Swapping residues in an antibody Fv against a DjlA N-terminal domain-containing protein

The target is the co-chaperone DjlA N-terminal domain-containing protein from Candidatus Moduliflexota.

Target sequence (residues written without a prefix): MKTPYSYLELAYLSMQIFANDGKVDMEELNKLLGIALRDNQIDEDEKKILQNIFAQVRQNEVNETVWERIHEIRKKYQF

Starting Fv (H: for heavy, L: for light, each chain numbered sequentially): VH: EVQLQQSGAELARPGASVKLSCKASGYTDDDDPMQWVKQRPGQGLEWIGAILPSSGFTRYIQNFKGKATLTADKSSSTAYMQLSSLASEDSAVYYCARDDYSTPTGTMAYWGQGTSVTVSS VL: DIVMTQSPASLSMAIGEKVTIRCITSTDILFYLNWYQQKPGEPPKLLISESNRRAPGVPSRFSSSGYGTDFVFTIENMLSEDVADYYCLQRFNYPYTFGGGTKLEIK

The two are predicted to dock like this:
């Protein structure tokens, strides 16, 4: 189950990622996923935050493992 | 449903190389990795590495760097693993396993039947 | 590399008893832990993905839970057909790693 603080934590972490010029490394991605999918479910607000982050990620600006995980999440949850 | 058909048993001498194949049939997505796993007789499962067919990108666990080489042929839906400089400890059954990211239960969801490699002097 | 400590290494249970197998990880892997069953002479079969999602066709007597570093796999009401080796796998980050396995037998 999600708490009210899960959405706030996700928003805070997304701001830290964008401070790094929109680039995402594996550690940052795992933190986002850990919050959004803690109970192995995603709510609509968290989905919107992840969609917005993923829309800014470019394949040639992240390592292959990060891109692979993003692709997996998009397929599994139908972003 | 994806089915994985692996190549037949290999008998090799020490120092030789073998190339194992794993052909996927049914729906395949080149963005879903193919994984390779080793199992010595009476032993547990040991992850070797993975290849992403769309890009050819590979990853290996340290013990298999320089030992295993993964490749894929998208046109034939076949993945390959070459094992080099064979030694007795390479005698094992080798499995391919395919991810299916279209479902939440998709990691190593489909397994081949295994290929036995025997290295004897 | 993420070290997977699976326990026990072997287990003998009577029909109808509850089976419990644990997998402890050396670092936080969120929910990215899978369980596989391997019967003699067969390839492994996926039972549970992402800590708690049963694969299609897997009976409800199989379950698992956990998050972070401590994961538990359970078989309620063991049947003779559950005799197999069981493995946890982390798929949090490459390289993937298996637990050492648990050999389950009938008492």
């Amino acid at each position: 189950m999600k708490t009210p603080y899960s959405y706030l934590e996700l928003a805070y972490l997304s701001m830290q990622i964008f401070a790094n010029d929109g680039k995402v490394d594996m550690e940052e991605l795992n933190k986002l996923l850990g919050i959004a999918l803690r109970d192995n479910q995603i709510d609509e607000d968290e989905k919107k935050i992840l969609q917005n982050i993923f829309a800014q990620v470019r394949q040639n600006e992240v390592n292959e493992t990060v891109w692979e995980r993003i692709h997996e999440i998009r397929k599994k949850y139908q972003f | 449903e994806v089915q994985l058909q692996q190549s037949g048993a290999e008998l090799a001498r020490p120092g030789a190389s073998v190339k194992l194949s794993c052909k996927a049939s049914g729906y395949t997505d080149d963005d879903d990795p193919m994984q390779w796993v080793k199992q010595r007789p009476g032993q547990g499962l040991e992850w070797i590495g993975a290849i992403l067919p769309s890009s050819g990108f590979t990853r290996y666990i340290q013990n298999f760097k320089g030992k295993a080489t993964l490749t894929a042929d998208k046109s034939s839906s076949t993945a390959y693993m070459q094992l080099s400089s064979l030694a007795s400890e390479d005698s094992a059954v080798y499995y391919c396993a395919r991810d299916d990211y279209s479902t939440p239960t998709g990691t190593m969801a489909y397994w081949g039947q295994g290929t036995s490699v025997t290295v004897s002097s | 590399d993420i070290v997977m400590t699976q326990s026990p290494a072997s287990l003998s249970m009577a029909i109808g008893e509850k089976v419990t197998i644990r997998c402890i990880t050396s670092t936080d892997i969120l929910f990215y832990l899978n369980w596989y069953q391997q019967k003699p002479g067969e390839p492994p079969k996926l039972l549970i993905s992402e800590s708690n999602r049963r694969a299609p066709g897997v009976p409800s007597r199989f379950s698992s839970s956990g998050y972070g570093t401590d994961f538990v796999f359970t078989i309620e009401n063991m049947l003779s057909e559950d005799v197999a080796d069981y493995y946890c796998l982390q798929r949090f980050n490459y390289p993937y790693t298996f637990g050492g396995g648990t050999k389950l037998e009938i008492k």

All structures and binding outcomes here are predictions from modeled interfaces, not measurements.

The first mutant, H:D32->S, underperforms the starting design in silico. The aspartate in CDR-H1 forms a salt bridge with the target's K75, whereas serine, shorter and uncharged, finds no lasting partner. Losing that charge pair is the likely cost, and a new backbone hydrogen bond from L:F92 to N30 does not make up for it.

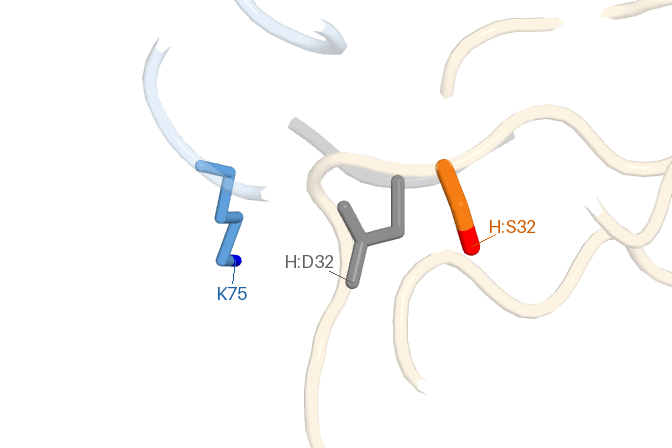
H:D32->S beside K75, with the old side chain in gray, the new one in orange and the target in blue. The close-ups each come from a single predicted structure, whose polar contacts are dashed; the text follows the consensus of the predictions, so the two can differ.

L:Y32->F leaves predicted binding about level. Either ring at this CDR-L1 position rests against R69, so the hydroxyl appears to add little here. The starting sequence remains the working design.

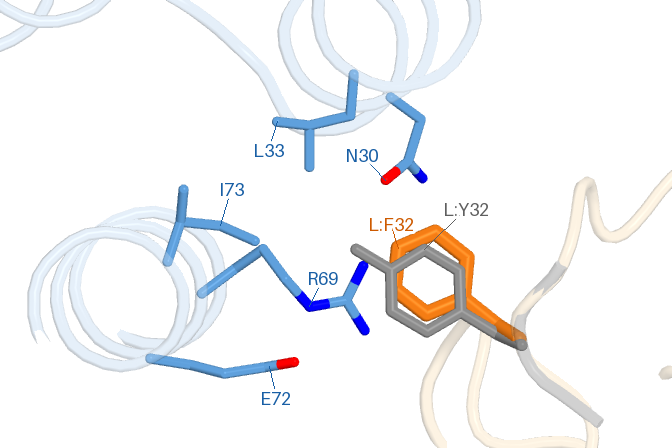
L:Y32->F with N30, L33, R69, E72 and I73.

L:L30->I/L:Y32->T/L:E50->Y is predicted to diminish binding sharply. The model cannot place this mutant reliably, so only the old contacts are informative: L:L30 lies against N30, L:Y32 against R69, and L:E50 in CDR-L2 pairs with K76 and makes a backbone hydrogen bond to N40. Removing both a ring and a salt bridge could outweigh any relief of repulsion between L:E50 and E72.

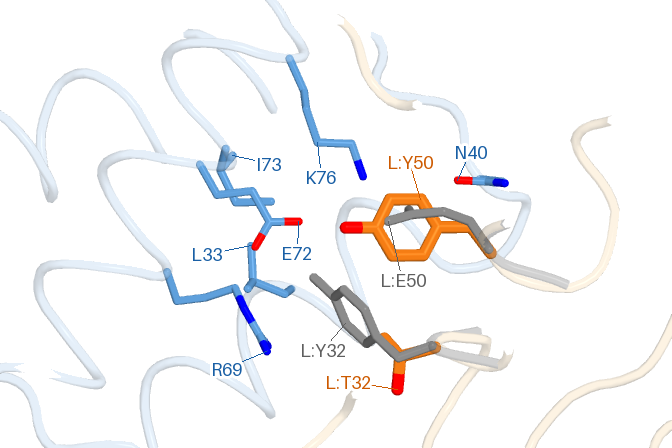
L:E50->Y and L:Y32->T laid onto the earlier pose, with L33, N40, R69, E72 and K76.

H:D31->G/L:Y32->Q/L:N93->K underperforms in silico, also without a trustworthy pose. Glycine removes the side chain that meets H71, glutamine replaces the ring on R69, and lysine adds positive charge where L:N93 only grazes M26. Any of these could be responsible.

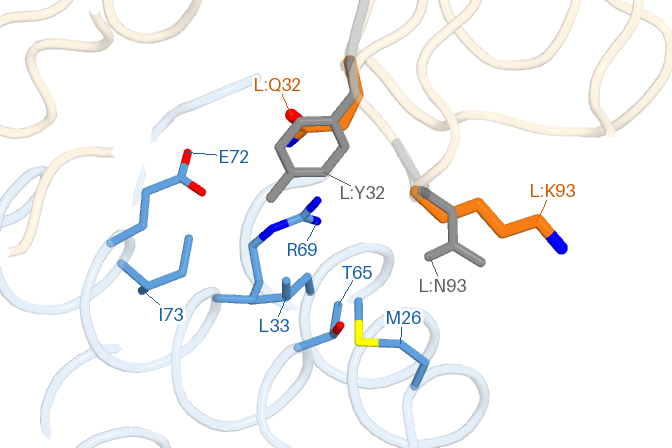
L:Y32->Q and L:N93->K with M26, L33, T65 and R69.

For H:P33->L/H:F57->D/H:Y101->N, the prediction is diminished binding and an uncertain placement. In the working design, H:P33 sits on E68, H:F57 on E64, and H:Y101 across E72 and K75. The mutant gives up broad aromatic surfaces and puts an acid where the target is already acidic, both plausible penalties.

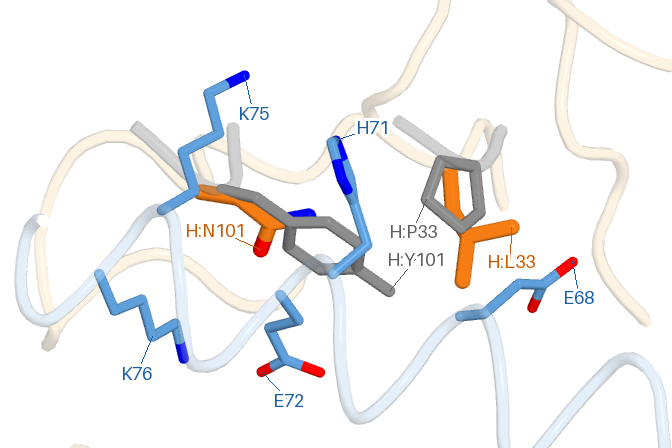
H:Y101->N and H:P33->L with E68, H71, E72 and K75.

L:F31->Q/L:Y32->F/L:F92->L outperforms the working design in silico and replaces it. Where L:F31 simply leans on L37, glutamine hydrogen-bonds to that residue's backbone. L:F32 now meets L33 instead of R69, a good nonpolar match. In CDR-L3, L:L92 keeps the packing on N30 and the backbone bond to R69, while its neighbor L:N93 gains a hydrogen bond to N30. L:Y32->F was neutral alone, so the gain probably involves the other swaps or the combination.

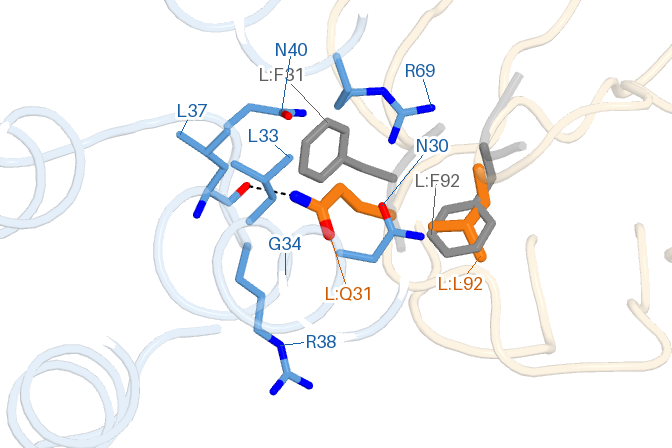
L:F31->Q and L:F92->L with N30, L33, G34, L37 and R69.

H:D31->F/H:L52->Q/H:F57->Y/L:Q31->F comes out about even in silico and is not kept. H:F31 spreads over W67, E68 and H71, where aspartate reaches only H71. H:Q52 turns a glancing contact with E68 into a hydrogen bond, and H:Y57 stays on E64. Meanwhile L:F31 trades the bond to the L37 backbone for plain packing. Heavy-chain gains may be offsetting a light-chain loss.

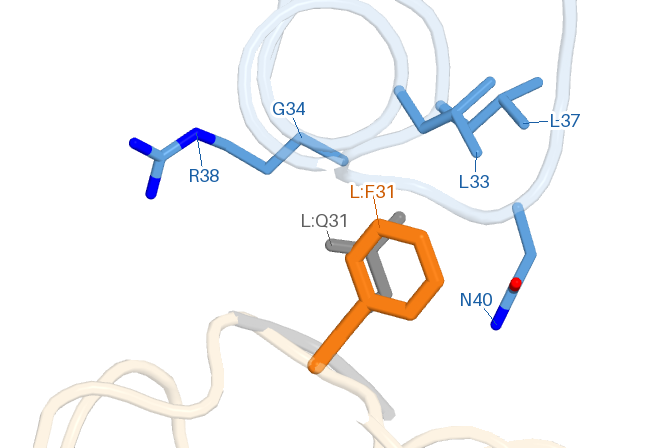
L:Q31->F with L33, G34, L37, R38 and N40.

The single swap L:N93->A is predicted to diminish binding. Alanine cannot make the asparagine's hydrogen bond to N30 and holds no other contact. The framework residue L:Y67 also slips off R38. This suggests that the asparagine helps seat the light chain.

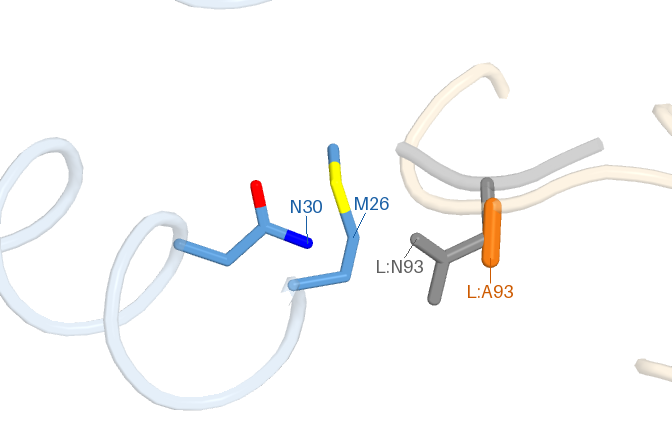
L:N93->A with M26 and N30.

H:P104->E/L:S49->K/L:L92->Q/L:Y94->N underperforms by a wide margin in silico, and no reliable pose emerges. H:P104 and L:S49 only brush K76 and N40, respectively, but L:L92 packs against N30, and L:Y94 covers T65 while hydrogen-bonding to E68. Replacing those CDR-L3 side chains with amides may strip useful packing, though the new charges could also hurt.

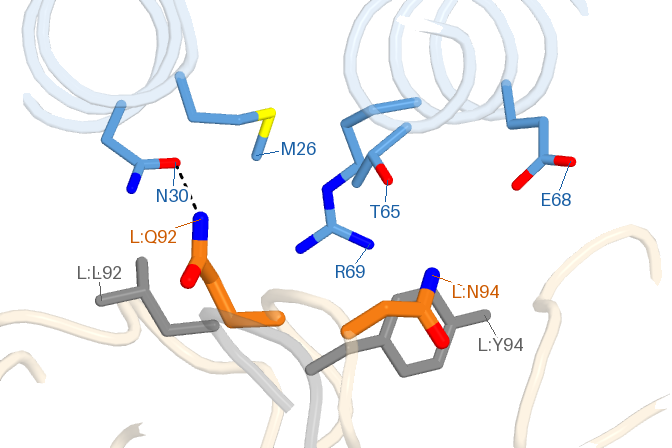
L:L92->Q and L:Y94->N with M26, N30, T65, E68 and R69.

H:D31->F/H:L52->N/L:L30->T is predicted to boost binding and becomes the working design. H:F31 again covers W67, E68 and H71, a patch whose rings suit an aromatic partner. H:N52 in CDR-H2 both packs against E68 and hydrogen-bonds to it, which leucine's side chain cannot do. L:T30 sits on G34 rather than N30. Similar heavy-chain changes appeared in the earlier even result, this time with L:Q31 retained, but no swap is isolated.

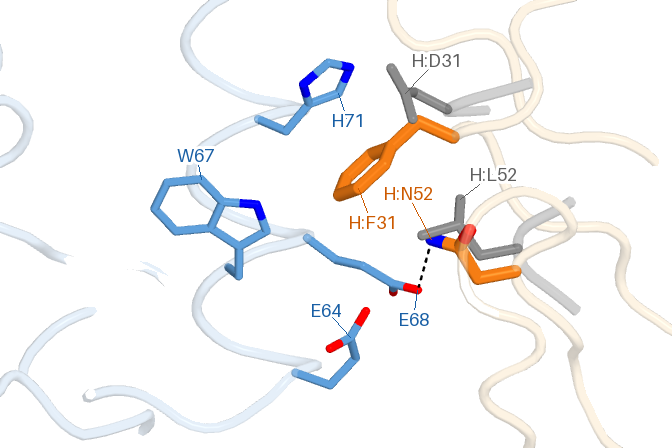
H:D31->F and H:L52->N with E64, W67, E68 and H71.

With L:L92->K, the mutant underperforms in silico. Lysine preserves the packing on N30 and the backbone bond to R69, and even adds a backbone bond to N30, so the contacts do not explain the drop. One possibility is that positive charge is unwelcome near R69.

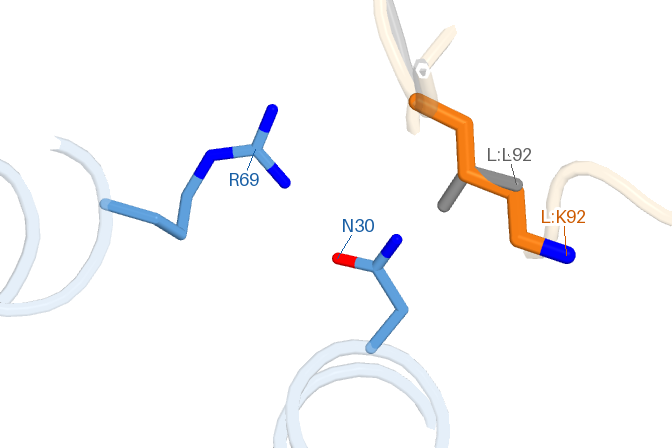
L:L92->K with N30 and R69.

L:R53->L outperforms the working design in silico and is carried forward. The CDR-L2 arginine packs on N40 and hydrogen-bonds to its backbone, while leucine keeps only the packing. Elsewhere, H:D29 gains a hydrogen bond to H71, H:Y101 leaves K75, and L:R91 is no longer close to K76. Less positive charge around K76 may be worth more than the lost bond.

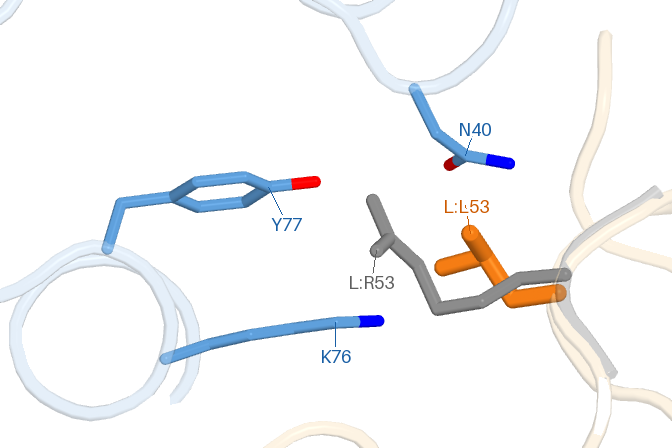
L:R53->L with N40, K76 and Y77.

Predicted binding holds steady with L:Y96->N, which is not adopted. This CDR-L3 tyrosine only skims R69, and asparagine makes no stable contact, so there seems little to lose in this pose. H:Y101 picks up H71 and K75 as H:D29 loses its bond to H71.

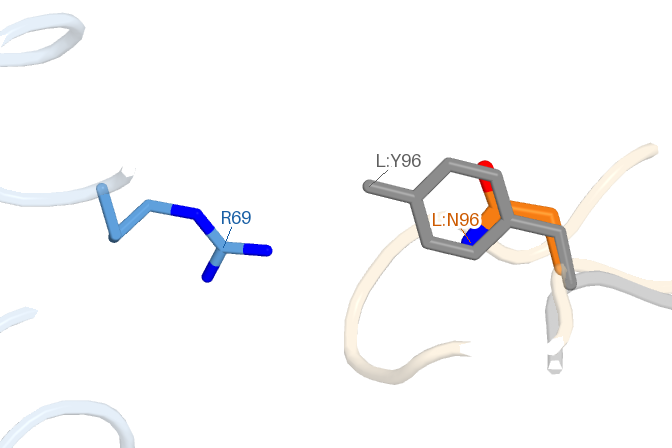
L:Y96->N with R69.

H:F31->N/H:D100->Q/L:Q31->V/L:R91->Q is predicted to diminish binding. H:N31 retains H71 but lets go of W67 and E68. L:V31 touches L37 but cannot reproduce glutamine's hydrogen bonds to the L33 and L37 backbone. L:Q91 keeps the backbone bond to R69 and sheds the like-charge pairing with it, but forfeits the salt bridge to E72. H:D100 has only a faint contact with K75 to lose, making the other swaps likelier causes.

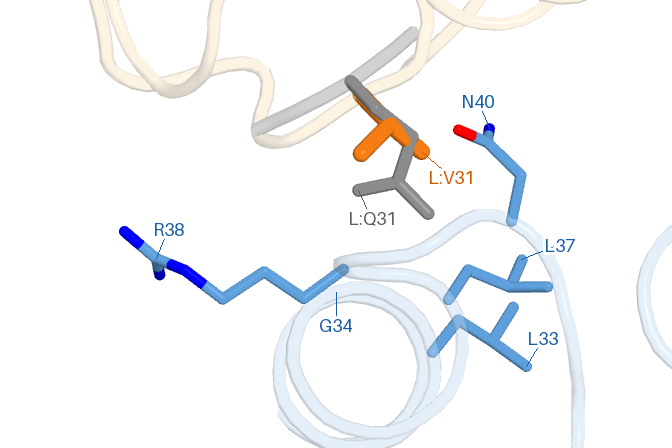
L:Q31->V with L33, G34, L37, R38 and N40.

H:F31->Y/H:D100->Q/H:T105->D/L:L92->F is predicted to boost binding, giving a new working design. H:Y31 keeps the ring on W67, E68 and H71, and adds a hydrogen bond to E64, as a hydroxyl can with a carboxylate. The restored L:F92 packs on E27 as well as N30, and its backbone bond moves from R69 to N30. L:N93 exchanges its N30 bond for packing on M26. Neither H:Q100 nor H:D105 in CDR-H3 has a steady partner, so the aromatic swaps are the more obvious explanation, although none is tested alone.

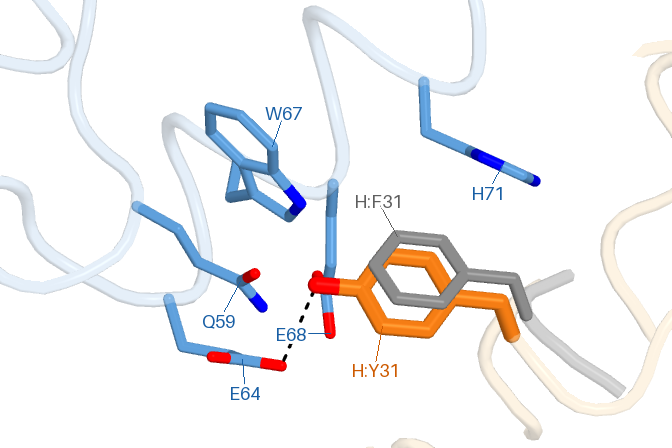
H:F31->Y with Q59, E64, W67, E68 and H71.

L:Y96->G underperforms in silico. In the current working design the tyrosine hydrogen-bonds to R69, and glycine offers nothing in its place. L:E50 also loses N40, and L:Y67 loses G34. The contrast with the neutral asparagine swap may reflect the tyrosine's new bond, or glycine loosening the loop.

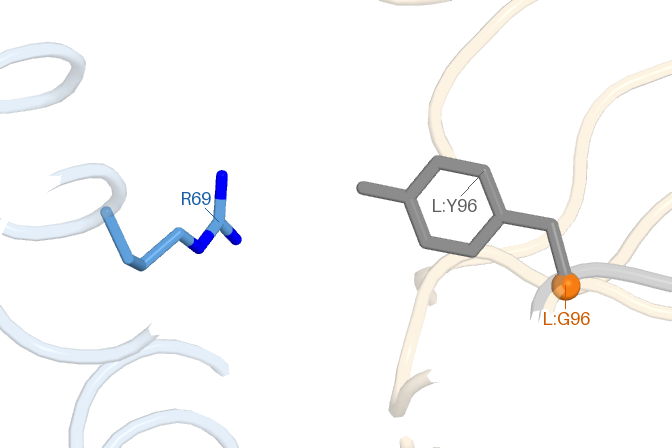
L:Y96->G with R69.

Binding is predicted to diminish with H:Y31->F/H:Y101->L/L:L53->I/L:F92->Y. H:F31 loses both the E64 hydrogen bond and the W67 contact, and H:S55 also parts from E64. H:L101 still meets E72, and L:I53 still meets N40. L:Y92 adds a hydrogen bond to E27 and a backbone bond to R69, but these do not rescue the mutant. A weaker hold on E64 is a reasonable suspect.

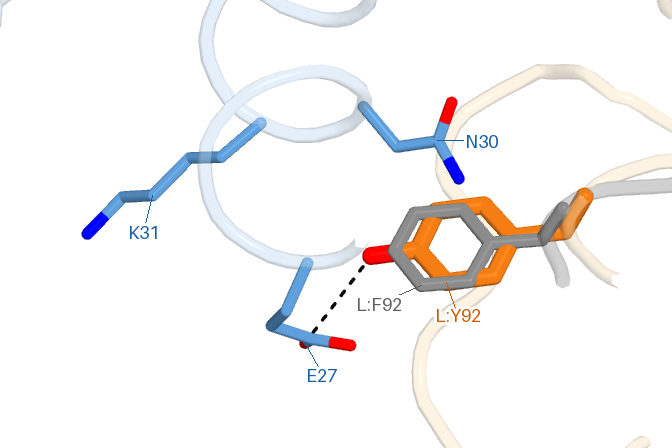
L:F92->Y with E27, N30 and K31.

H:S55->T/L:F32->Y/L:L53->I underperforms in silico. Serine in CDR-H2 hydrogen-bonds to E64, whereas the branched threonine scarcely reaches it, and H:Y31 loses its E64 bond too. L:Y32 keeps N30 but leaves L33, and L:I53 stays on N40. This mutant shares both the lost E64 bonds and L:L53->I with the previous one, so either could contribute.

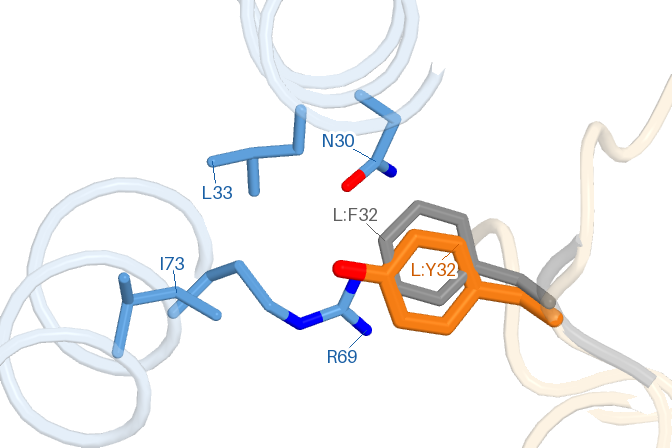
L:F32->Y with N30, L33, R69 and I73.

The best design overall is therefore the one produced by H:F31->Y/H:D100->Q/H:T105->D/L:L92->F. It far outperforms the start in silico and has a confidently modeled interface. Relative to the start, it carries H:D31->Y/H:L52->N/H:D100->Q/H:T105->D/L:L30->T/L:F31->Q/L:Y32->F/L:R53->L.

Its sequence: VH: EVQLQQSGAELARPGASVKLSCKASGYTDDYDPMQWVKQRPGQGLEWIGAINPSSGFTRYIQNFKGKATLTADKSSSTAYMQLSSLASEDSAVYYCARDQYSTPDGTMAYWGQGTSVTVSS VL: DIVMTQSPASLSMAIGEKVTIRCITSTDITQFLNWYQQKPGEPPKLLISESNLRAPGVPSRFSSSGYGTDFVFTIENMLSEDVADYYCLQRFNYPYTFGGGTKLEIK

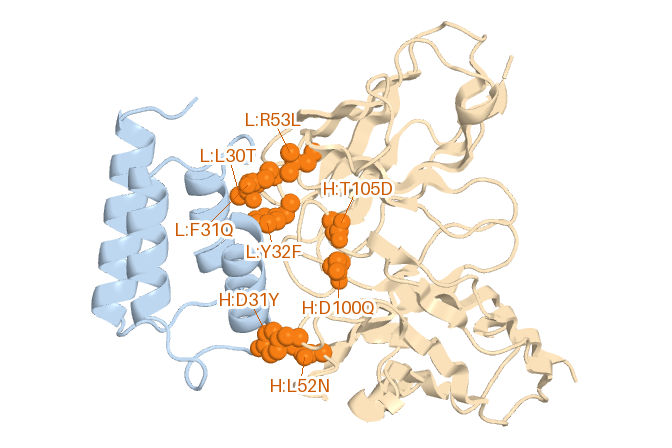
The whole final complex, with the target in pale blue, the binder in pale orange and side chains that differ from the start as orange spheres.

Along the target's helix from E64 to K76, the predictions favor aromatic packing combined with matched charges and hydrogen bonds. That means tyrosine at H:31 over W67, E68 and H71, with H:F57 and H:Y101 retained nearby. It also means acids at H:29 and H:32 for K75, H:R59 and H:N52 for E68, L:R91 for E72, and hydroxyls at H:31 and H:55 for E64.

On the helix from M26 to L37 and the loop after it, they favor phenylalanine at L:32 and L:92, a small threonine at L:30 against G34, glutamine at L:31 for the L37 backbone, and leucine at L:53 against N40. L:N93 and L:Y94 cover M26, and L:Y96 reaches R69.

The clearest things to avoid, each predicted to diminish binding on its own, are serine at H:32, alanine at L:93, lysine at L:92 and glycine at L:96. Arginine at L:53 also fares worse than leucine. Replacing interface aromatics with smaller polar residues looks risky too, though that evidence, like the support for many favored residues, comes from combined swaps.